# Side-chain swaps in an antibody Fv against an HMA domain-containing protein

The target is an HMA domain-containing protein from Planococcaceae.

Target sequence: MRKMTIFVTEAKSQRPIRELEDLLLKEPGVERALVNVADGEVKLELDETEIKESQIIRLIKEAGFHVE

Starting Fv, with its heavy chain (HC) and light chain (LC) each numbered sequentially: VH: QVQLVQSGAEVKKPGASVKVSCKASGYDFTTDRLNWMRQAPGQGLEWMGWILPRVDRTKYADKFQGRVTFTLDTSISTAYMELSRLRSDDTAVYYCAREINYIFADGYWGQGTLVTVSS VL: DVVMTQSPLSLPVTLGQPASISCRSSQSRDPNDDFGGVHWYLQKPGQSPQLLIYKASNRFSGVPDRFSGSGSGTDFTLKISRVEAEDVGVYYCMQYSHGRATFGQGTKLEIK

A model of the two together, with the target as the first chain:
């Protein structure tokens, strides 16, 4: 397992956070996801044999979110 | 008030399957993981896996992979655990428990369901 | 898998005396992991387990302050400062990490 932390600009209210968590938790290899509403911090726990950090970044950007 | 109510005791023969239900009330059970555990008579607790309803994802403990299936009926706020190809060492009390904020079980456990497997 | 090893497995205690239960994990655990941690449960006779301590040292709501937890790395401890009759039961330590949980074997606390 690999831990990853990113900041997502839109992840500061309930609806964007719910959408982001669902997007991430649906993806094979994303084991855990926790979003902090105060600052848009997204903590992830990944199975590095199934998904890479670059794929996570691409997934988030393709869904219309901005990674800071 | 949060409540998890499980189905009644079952007696099964080896080779059969059992399906235990866990009905949630007092919260929206689609939002949080529901963990399944079992406890053989006189033994400790054993984790079987979880289901996360909001994205229809499951994780099964390696020991049960291929024999256990977690499902949902959201229309009646009920989760199910089905264990197949039962053996006598599957005799246990089976529990469901709600997870919040990655705290495995926050004090809301089902009352337990005794499943007895005997020939 | 992470193995959680409790000691003792049987703990007879005189009413009003302190009790201590040790739990060792086979891998180092951060007690404050955002995705889980090390937790302690009590199963009273005939009841479902109940949470006592989460993330090594935090008492769950309604748990008396005579219960305390500590530890980091591989070594974790639950302490009861003065054992009362209602404390009888089986105590489990448990780790939750990487989406997986493992329980210790349990420690049966009884009044001698």
């Amino acid at each position: 397992m690999r831990k990853m932390t990113i900041f997502v600009t839109e992840a500061k209210s309930q609806r964007p956070i719910r959408e982001l968590e669902d997007l991430l938790l649906k993806e094979p290899g994303v084991e855990r996801a926790l979003v902090n509403v105060a600052d848009g911090e997204v903590k992830l726990e990944l199975d590095e044999t199934e998904i890479k950090e670059s794929q996570i970044i691409r997934l988030i950007k393709e869904a219309g979110f901005h990674v800071e | 008030q949060v409540q998890l109510v499980q189905s009644g005791a079952e007696v099964k023969k080896p080779g059969a399957s059992v399906k235990v239900s866990c009905k949630a009330s007092g919260y929206d059970f689609t939002t949080d993981r529901l963990n399944w555990m079992r406890q053989a008579p006189g033994q400790g607790l054993e984790w079987m896996g979880w289901i996360l309803p909001r994205v229809d994802r499951t994780k099964y403990a390696d020991k049960f992979q291929g024999r256990v299936t977690f499902t949902l009926d959201t229309s009646i706020s009920t989760a199910y655990m089905e264990l197949s190809r039962l053996r006598s060492d599957d005799t246990a009390v089976y529990y469901c428990a709600r997870e919040i904020n990655y705290i495995f079980a926050d004090g809301y456990w089902g009352q337990g369901t005794l499943v007895t497997v005997s020939s | 898998d992470v193995v959680m090893t409790q000691s003792p497995l049987s703990l007879p205690v005189t009413l009003g005396q302190p009790a201590s239960i040790s739990c060792r994990s086979s891998q180092s655990r951060d007690p404050n992991d955002d995705f889980g941690g090390v937790h302690w449960y009590l199963q009273k006779p005939g009841q479902s387990p109940q949470l006592l301590i989460y993330k090594a040292s935090n008492r769950f709501s309604g748990v008396p302050d005579r219960f305390s937890g500590s530890g980091s790395g591989t070594d974790f401890t639950l302490k009861i400062s003065r054992v009362e009759a209602e404390d009888v039961g089986v105590y489990y330590c448990m780790q939750y990490s990487h989406g997986r949980a493992t329980f210790g074997q349990g420690t049966k606390l009884e009044i001698k």

Every structure here is a prediction, and every binding outcome is inferred from those models rather than measured.

## Round 1: HC R33K

Problem: What does HC R33K, in CDR-H1, do to the starting design?

Solution: Predicted affinity decreases, so the start remains the incumbent, the best design so far. HC Arg33 lies near target Arg32, another positive charge. Lysine keeps that charge but lacks arginine's broad hydrogen-bonding group. The variant has no reliable pose, so the cause is uncertain.

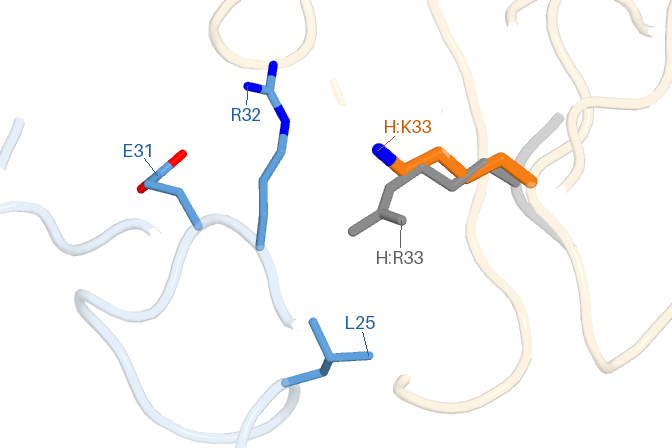
HC R33K near target Leu25, Glu31 and Arg32, with the old side chain gray, the new one orange and target residues blue. Each close-up shows one of several predicted models, with close polar atoms joined by dashes; the text follows the consensus of the predictions, so the two can differ.

## Round 2: HC R54Q and R57K

Problem: How do two CDR-H2 swaps, HC R54Q and R57K, fare together?

Solution: The pair decreases predicted affinity and is dropped. In the incumbent, HC Arg54 forms salt bridges with Glu21 and Asp22 on a target helix, while HC Arg57 hydrogen-bonds to the backbone of target Leu25 and Val30. Neutral glutamine cannot form salt bridges, which may matter here, but the variant's placement is uncertain and neither swap is tested alone.

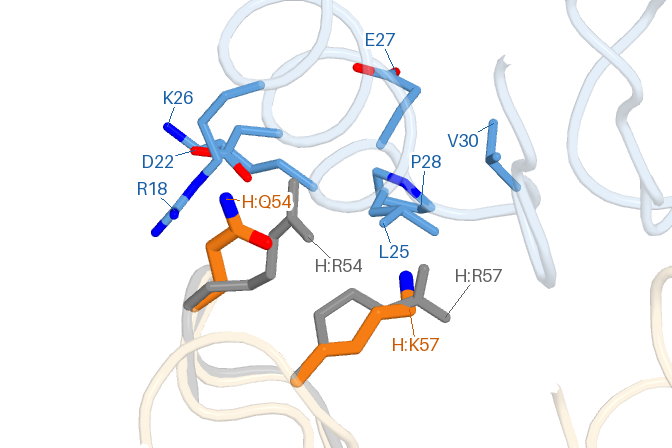
HC R54Q and R57K overlaid on the earlier design's pose, near target Arg18, Asp22, Leu25 and Val30.

## Round 3: HC R33Y and R54Y

Problem: What if HC R33Y and R54Y put tyrosines in CDR-H1 and CDR-H2?

Solution: Predicted affinity decreases, and the incumbent stays. The swaps remove positive charges near target Arg32 and Arg18, but also forfeit the salt bridges to target Glu21 and Asp22. No dependable model shows what the rings do instead.

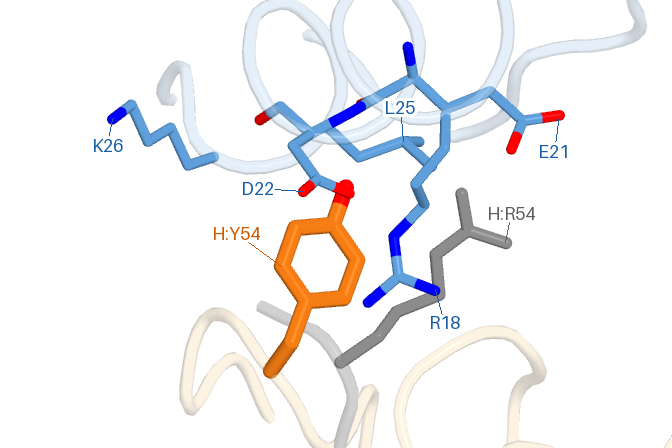
HC R54Y with target Arg18, Glu21, Asp22 and Leu25.

## Round 4: HC R54N and LC F35P

Problem: What comes of pairing HC R54N with LC F35P in CDR-L1?

Solution: Neither is kept, because predicted affinity decreases. LC Phe35 lies against the target's strands, touching Arg32 to Leu34 and Lys43 to Glu45, and its backbone hydrogen-bonds to target Arg32. Proline removes the aromatic ring and constrains the backbone, while asparagine removes the charge of HC Arg54. Either could hurt, and the variant cannot be placed with confidence.

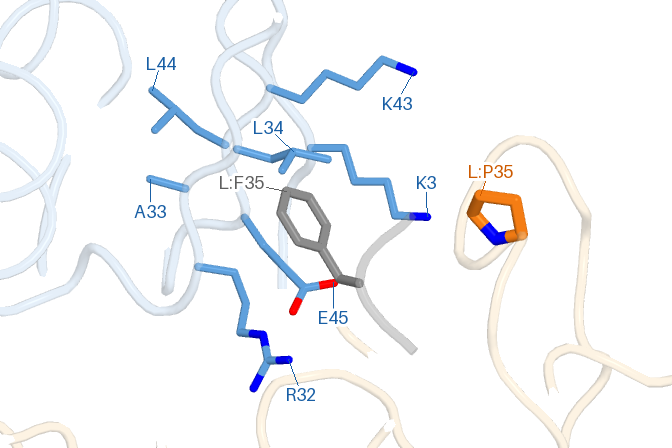
LC F35P overlaid on the earlier design's pose, near target Arg32, Leu34, Lys43 and Glu45.

## Round 5: HC R57K and F104W

Problem: How does HC R57K perform alongside HC F104W in CDR-H3?

Solution: Predicted affinity increases, making this the new incumbent. HC Lys57 keeps the hydrogen bonds to the backbone of target Leu25 and Val30 and adds one to that of Glu27, giving up arginine's packing against Lys26. HC Trp104 rests against target Arg32, where phenylalanine had no consistent contact.

Elsewhere, HC Tyr102 loses its contact with target Arg32 and its hydrogen bond to the Ala33 backbone, and LC His98 loses its hydrogen bond to target Glu45. An amine suits backbone carbonyls and an indole suits arginine's flat face, so either swap could supply the gain.

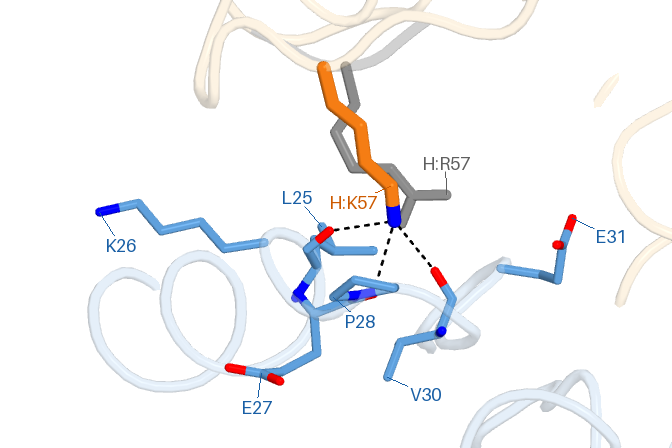
HC R57K with target Leu25, Lys26, Glu27 and Val30.

## Round 6: HC R54Q and N101K

Problem: What happens when HC R54Q is combined with HC N101K in CDR-H3?

Solution: The combination increases predicted affinity, and both swaps carry forward. HC Gln54 trades the salt bridges to target Glu21 and Asp22 for hydrogen bonds, and still touches target Arg18 without repelling it. HC Lys101 forms a salt bridge with target Glu21, whereas asparagine had no lasting contact.

HC R54Q and R57K, which lost together in round 2, now both belong to the incumbent. Their value seems to depend on their neighbours, perhaps because HC Lys101 replaces the charge that glutamine gives up.

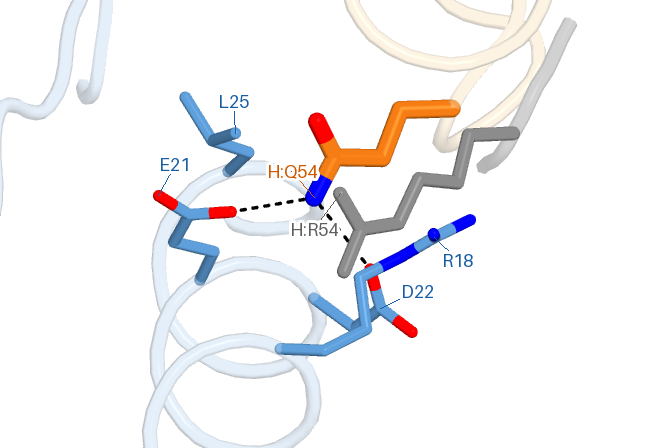
HC R54Q with target Arg18, Glu21, Asp22 and Leu25.

## Round 7: HC D106F

Problem: What is the effect of HC D106F, an acid-to-aromatic swap in CDR-H3?

Solution: Predicted affinity increases greatly, and the variant becomes the incumbent. Neither side chain touches the target consistently, so direct contact does not explain the gain.

Elsewhere, HC Arg33 gains a salt bridge to target Glu31, HC Trp104 reaches target Leu34, and LC His98 regains its hydrogen bond to target Glu45. LC Asp33 no longer sits near that acid, while HC Leu52 and Tyr102 lose packing against target Leu25 and Leu34, respectively. The swap may act by changing how CDR-H3 sits.

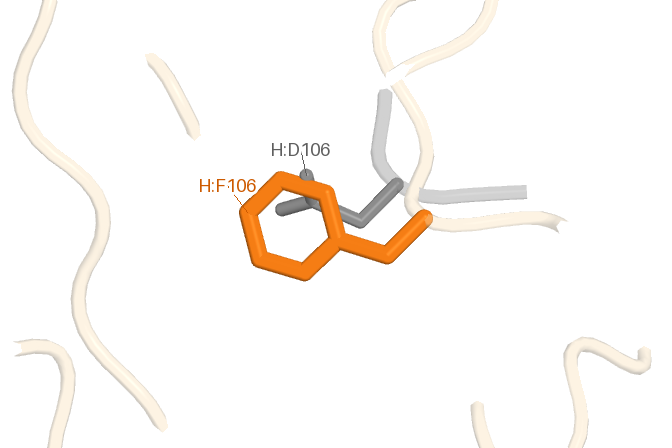
HC D106F, with no target residue near enough to draw.

## Round 8: LC D33Y

Problem: How does CDR-L1 respond to LC D33Y?

Solution: There is a large decrease in predicted affinity, so aspartate stays. LC Asp33 forms a salt bridge with target Lys3, whereas tyrosine hydrogen-bonds to target Glu45. Although LC Asp34 picks up a bridge to Lys3, the result suggests that target Lys3 and Lys43 are better served by two acids than by one.

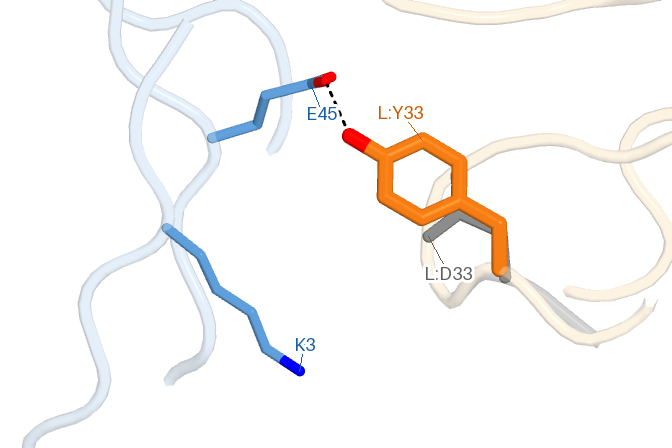
LC D33Y with target Lys3 and Glu45.

## Round 9: LC F35V

Problem: What does LC F35V do in the same loop?

Solution: It decreases predicted affinity sharply and is discarded. In the incumbent, LC Phe35 spans target Lys3, Arg32, Leu34 and Lys43 to Glu45. Valine is also hydrophobic but probably too short to cover this surface, though no trustworthy pose confirms that.

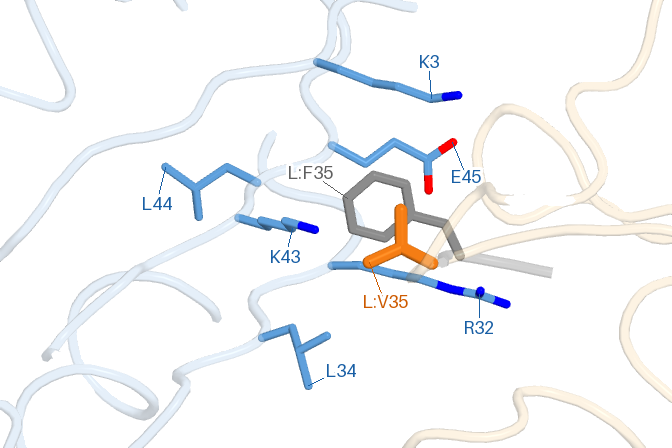
LC F35V with target Lys3, Arg32, Leu34 and Lys43 to Glu45.

## Round 10: HC K57R and W104R

Problem: What if HC K57R and W104R place arginines in CDR-H2 and CDR-H3?

Solution: Predicted affinity decreases steeply, leaving the incumbent unchanged. The swaps replace the lysine that bonds to the target backbone and the indole that covers target Arg32 and Leu34. Arginine made backbone bonds from HC position 57 in the start, while at HC position 104 it might repel target Arg32. With two swaps and an uncertain pose, the blame cannot be assigned.

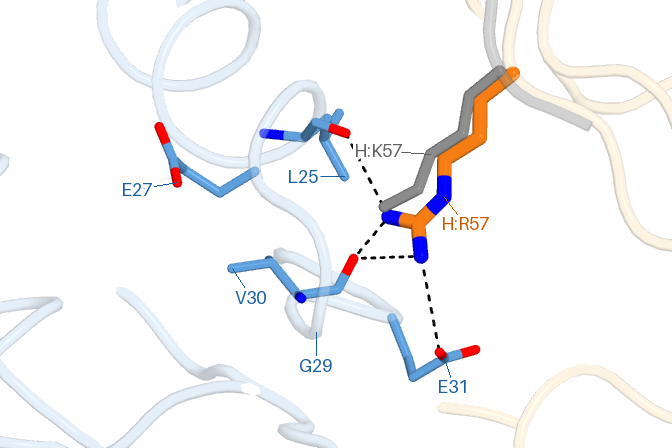
HC K57R with target Leu25, Glu27 and Val30.

## Round 11: HC L52V and LC G99L

Problem: How does HC L52V in CDR-H2 fare with LC G99L in CDR-L3?

Solution: A large decrease in predicted affinity rules out the pair. HC Leu52 only grazes target Leu25, and the backbone of LC Gly99 hydrogen-bonds to target Glu31. A leucine in place of glycine might crowd that close approach, but the variant has no convincing pose, and the valine may contribute too.

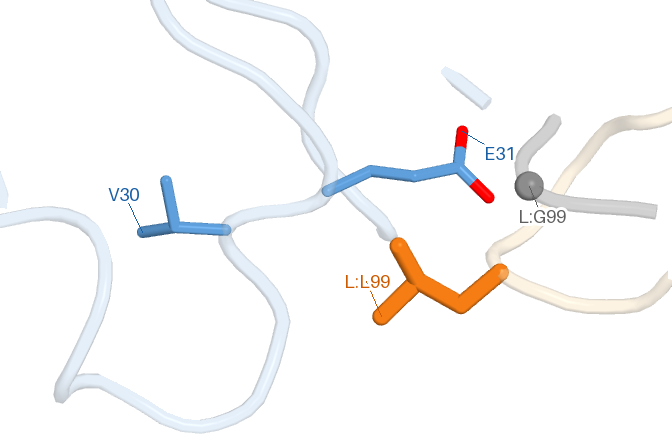
LC G99L with target Val30 and Glu31.

## Round 12: LC Y96V and G99S

Problem: What follows from LC Y96V and G99S, both in CDR-L3?

Solution: Predicted affinity decreases, and neither is adopted. LC Val96, like the tyrosine it replaces, hardly reaches target Arg32. LC Ser99 hydrogen-bonds to target Glu31, replacing glycine's backbone bond. HC Tyr102 regains contact with target Leu34, but HC Arg33 loses its salt bridge to target Glu31, so a disturbed network around that acid may be the cost.

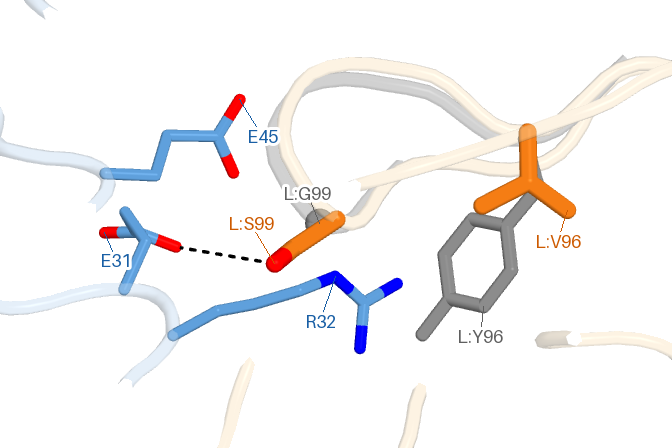
LC G99S and Y96V with target Glu31, Arg32 and Glu45.

## Round 13: LC F35N

Problem: What happens when LC F35N puts a polar amide in CDR-L1?

Solution: Predicted affinity decreases greatly, so phenylalanine remains. Where the ring packed broadly across the strands, asparagine merely brushes target Arg32 and Glu45. LC Asp34, His98 and Gly99 also lose their bonds to target Lys43, Glu45 and Glu31, respectively, and new HC packing on target Leu25 and Leu34 does not compensate. Together with the valine result, this suggests that the ring seats the LC against the target.

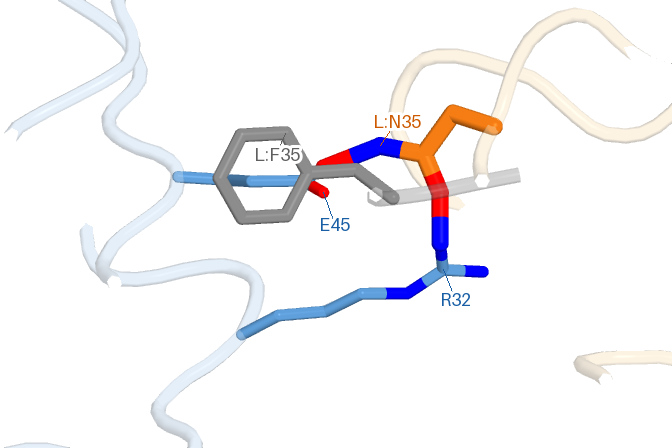
LC F35N near target Arg32 and Glu45, with the old binder overlaid on the new pose.

## Round 14: HC K101Q

Problem: What does HC K101Q, which neutralizes a CDR-H3 charge, change?

Solution: The swap decreases predicted affinity and is set aside. The salt bridge from HC Lys101 to target Glu21 disappears, and glutamine finds no stable partner on the target. This single swap supports the idea that the lysine contributed in round 6.

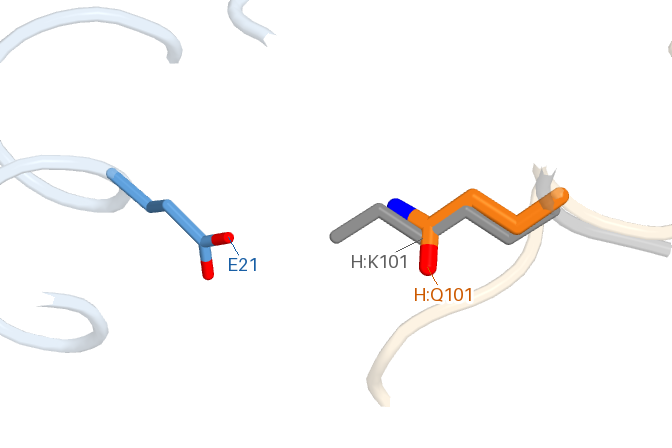
HC K101Q with target Glu21.

## Round 15: HC K57L

Problem: How does HC K57L, a hydrophobic swap in CDR-H2, compare with the incumbent?

Solution: Predicted affinity decreases by a wide margin, and lysine is retained. HC Lys57 donates hydrogen bonds to the backbone of target Leu25, Glu27 and Val30, where the helix gives way to a loop. Leucine's side chain cannot do so, which is a likely cause, although the variant's pose is unresolved.

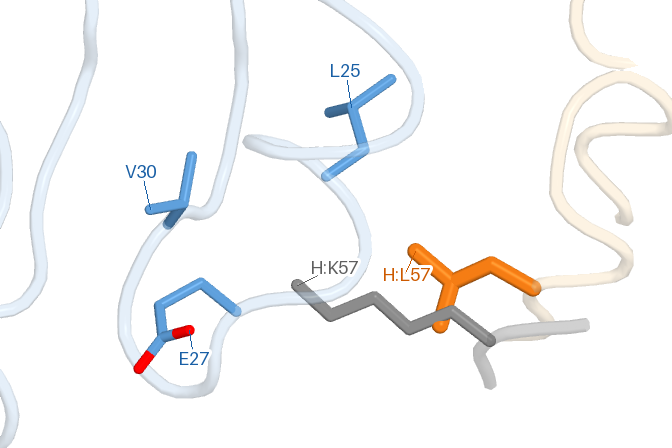
HC K57L with target Leu25, Glu27 and Val30.

## Round 16: HC R33Y

Problem: What does HC R33Y do on its own?

Solution: Arginine stays, as predicted affinity decreases. Tyrosine keeps the hydrogen bond to the backbone of target Glu31 and packs against target Arg32, but cannot form the Glu31 salt bridge. Some packing appears elsewhere, while LC Phe35, His98 and Gly99 lose hydrogen bonds. Since lysine also lost in round 1, on an earlier design, arginine's reach and bonding geometry may matter as well as its charge.

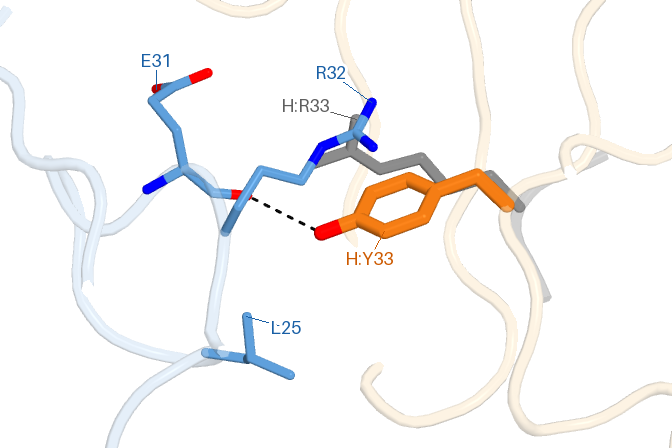
HC R33Y with target Leu25, Glu31 and Arg32.

## Round 17: LC F35W and G99Y

Problem: What if LC F35W and G99Y enlarge residues in CDR-L1 and CDR-L3?

Solution: Predicted affinity decreases sharply, and the incumbent stands. Tryptophan may not fit where LC Phe35 lies across the strands, and tyrosine may obstruct the approach of LC Gly99 to target Glu31. No reliable pose distinguishes these ideas. Every replacement of this glycine has lost, but always alongside another swap.

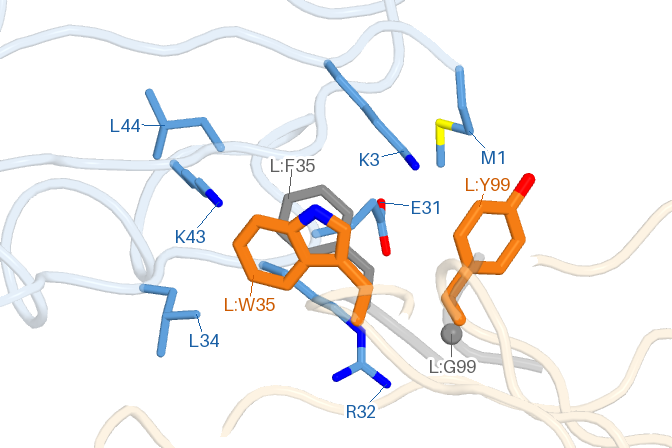
LC F35W and G99Y with target Lys3, Glu31, Arg32, Leu34 and Lys43.

## Round 18: HC V55T and LC D33A

Problem: What results from HC V55T in CDR-H2 plus LC D33A in CDR-L1?

Solution: The pair greatly decreases predicted affinity and is not kept. HC Val55 nestles against Asp22, Leu25 and Lys26 on the target helix, and threonine would bring a hydroxyl into that packing. Alanine cannot keep the salt bridge from LC Asp33 to target Lys3, echoing round 8. The variant is not confidently placed, and either swap could be responsible.

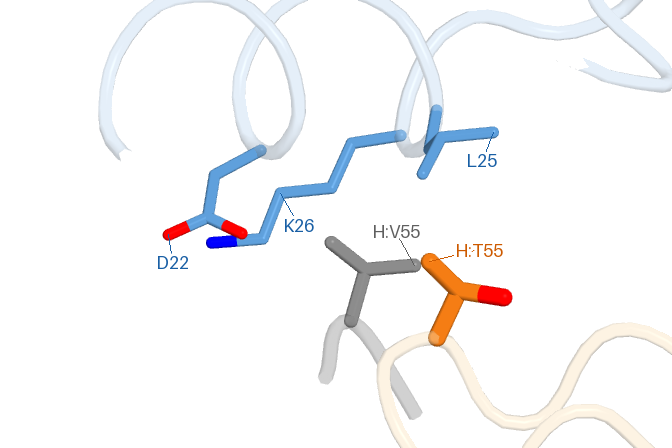
HC V55T with target Asp22, Leu25 and Lys26.

## The design with HC R54Q, R57K, N101K, F104W and D106F

The incumbent from round 7 ranks best overall. It carries these five HC swaps with an unchanged LC, its interface is confidently modelled, and its predicted affinity is far above that of the start.

Final sequence: VH: QVQLVQSGAEVKKPGASVKVSCKASGYDFTTDRLNWMRQAPGQGLEWMGWILPQVDKTKYADKFQGRVTFTLDTSISTAYMELSRLRSDDTAVYYCAREIKYIWAFGYWGQGTLVTVSS VL: DVVMTQSPLSLPVTLGQPASISCRSSQSRDPNDDFGGVHWYLQKPGQSPQLLIYKASNRFSGVPDRFSGSGSGTDFTLKISRVEAEDVGVYYCMQYSHGRATFGQGTKLEIK

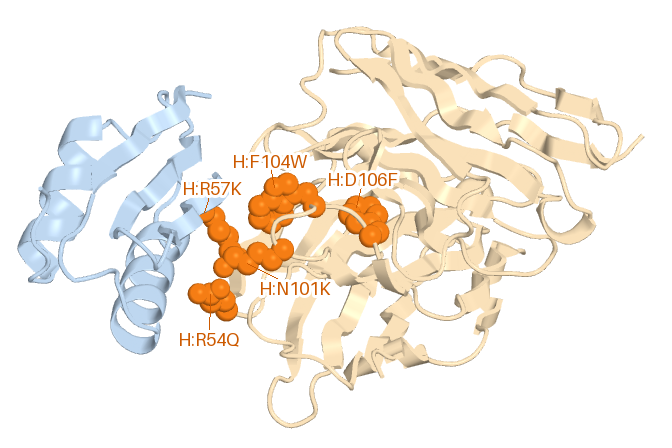
The whole final complex, with the target pale blue, the binder pale orange and the side chains that differ from the start as orange spheres.

## What this target wants from a binder

On the target's strands, the predictions favor aromatic packing bordered by matching charges. LC position 35 does best with phenylalanine, and HC Trp104 covers target Arg32 and Leu34, although its contribution is never isolated. LC Asp33 and Asp34 pair with target Lys3 and Lys43, and HC Arg33 with target Glu31. HC Lys59, HC Glu99 and LC His98 add polar contacts that no swap tests.

Along the helix and the loop after it, the models favor HC Lys57 for bonding to the target backbone and HC Lys101 for pairing with target Glu21. In that setting, neutral HC Gln54 suits the mixed charges of target Arg18, Glu21 and Asp22, with HC Val55 packing alongside. Phenylalanine is strongly preferred to aspartate at HC position 106, apparently through an indirect effect.

The predictions argue against shrinking LC Phe35, replacing HC Arg33, or removing the charges of LC Asp33, HC Lys57 and HC Lys101. More tentatively, they favor leaving LC Gly99 without a side chain.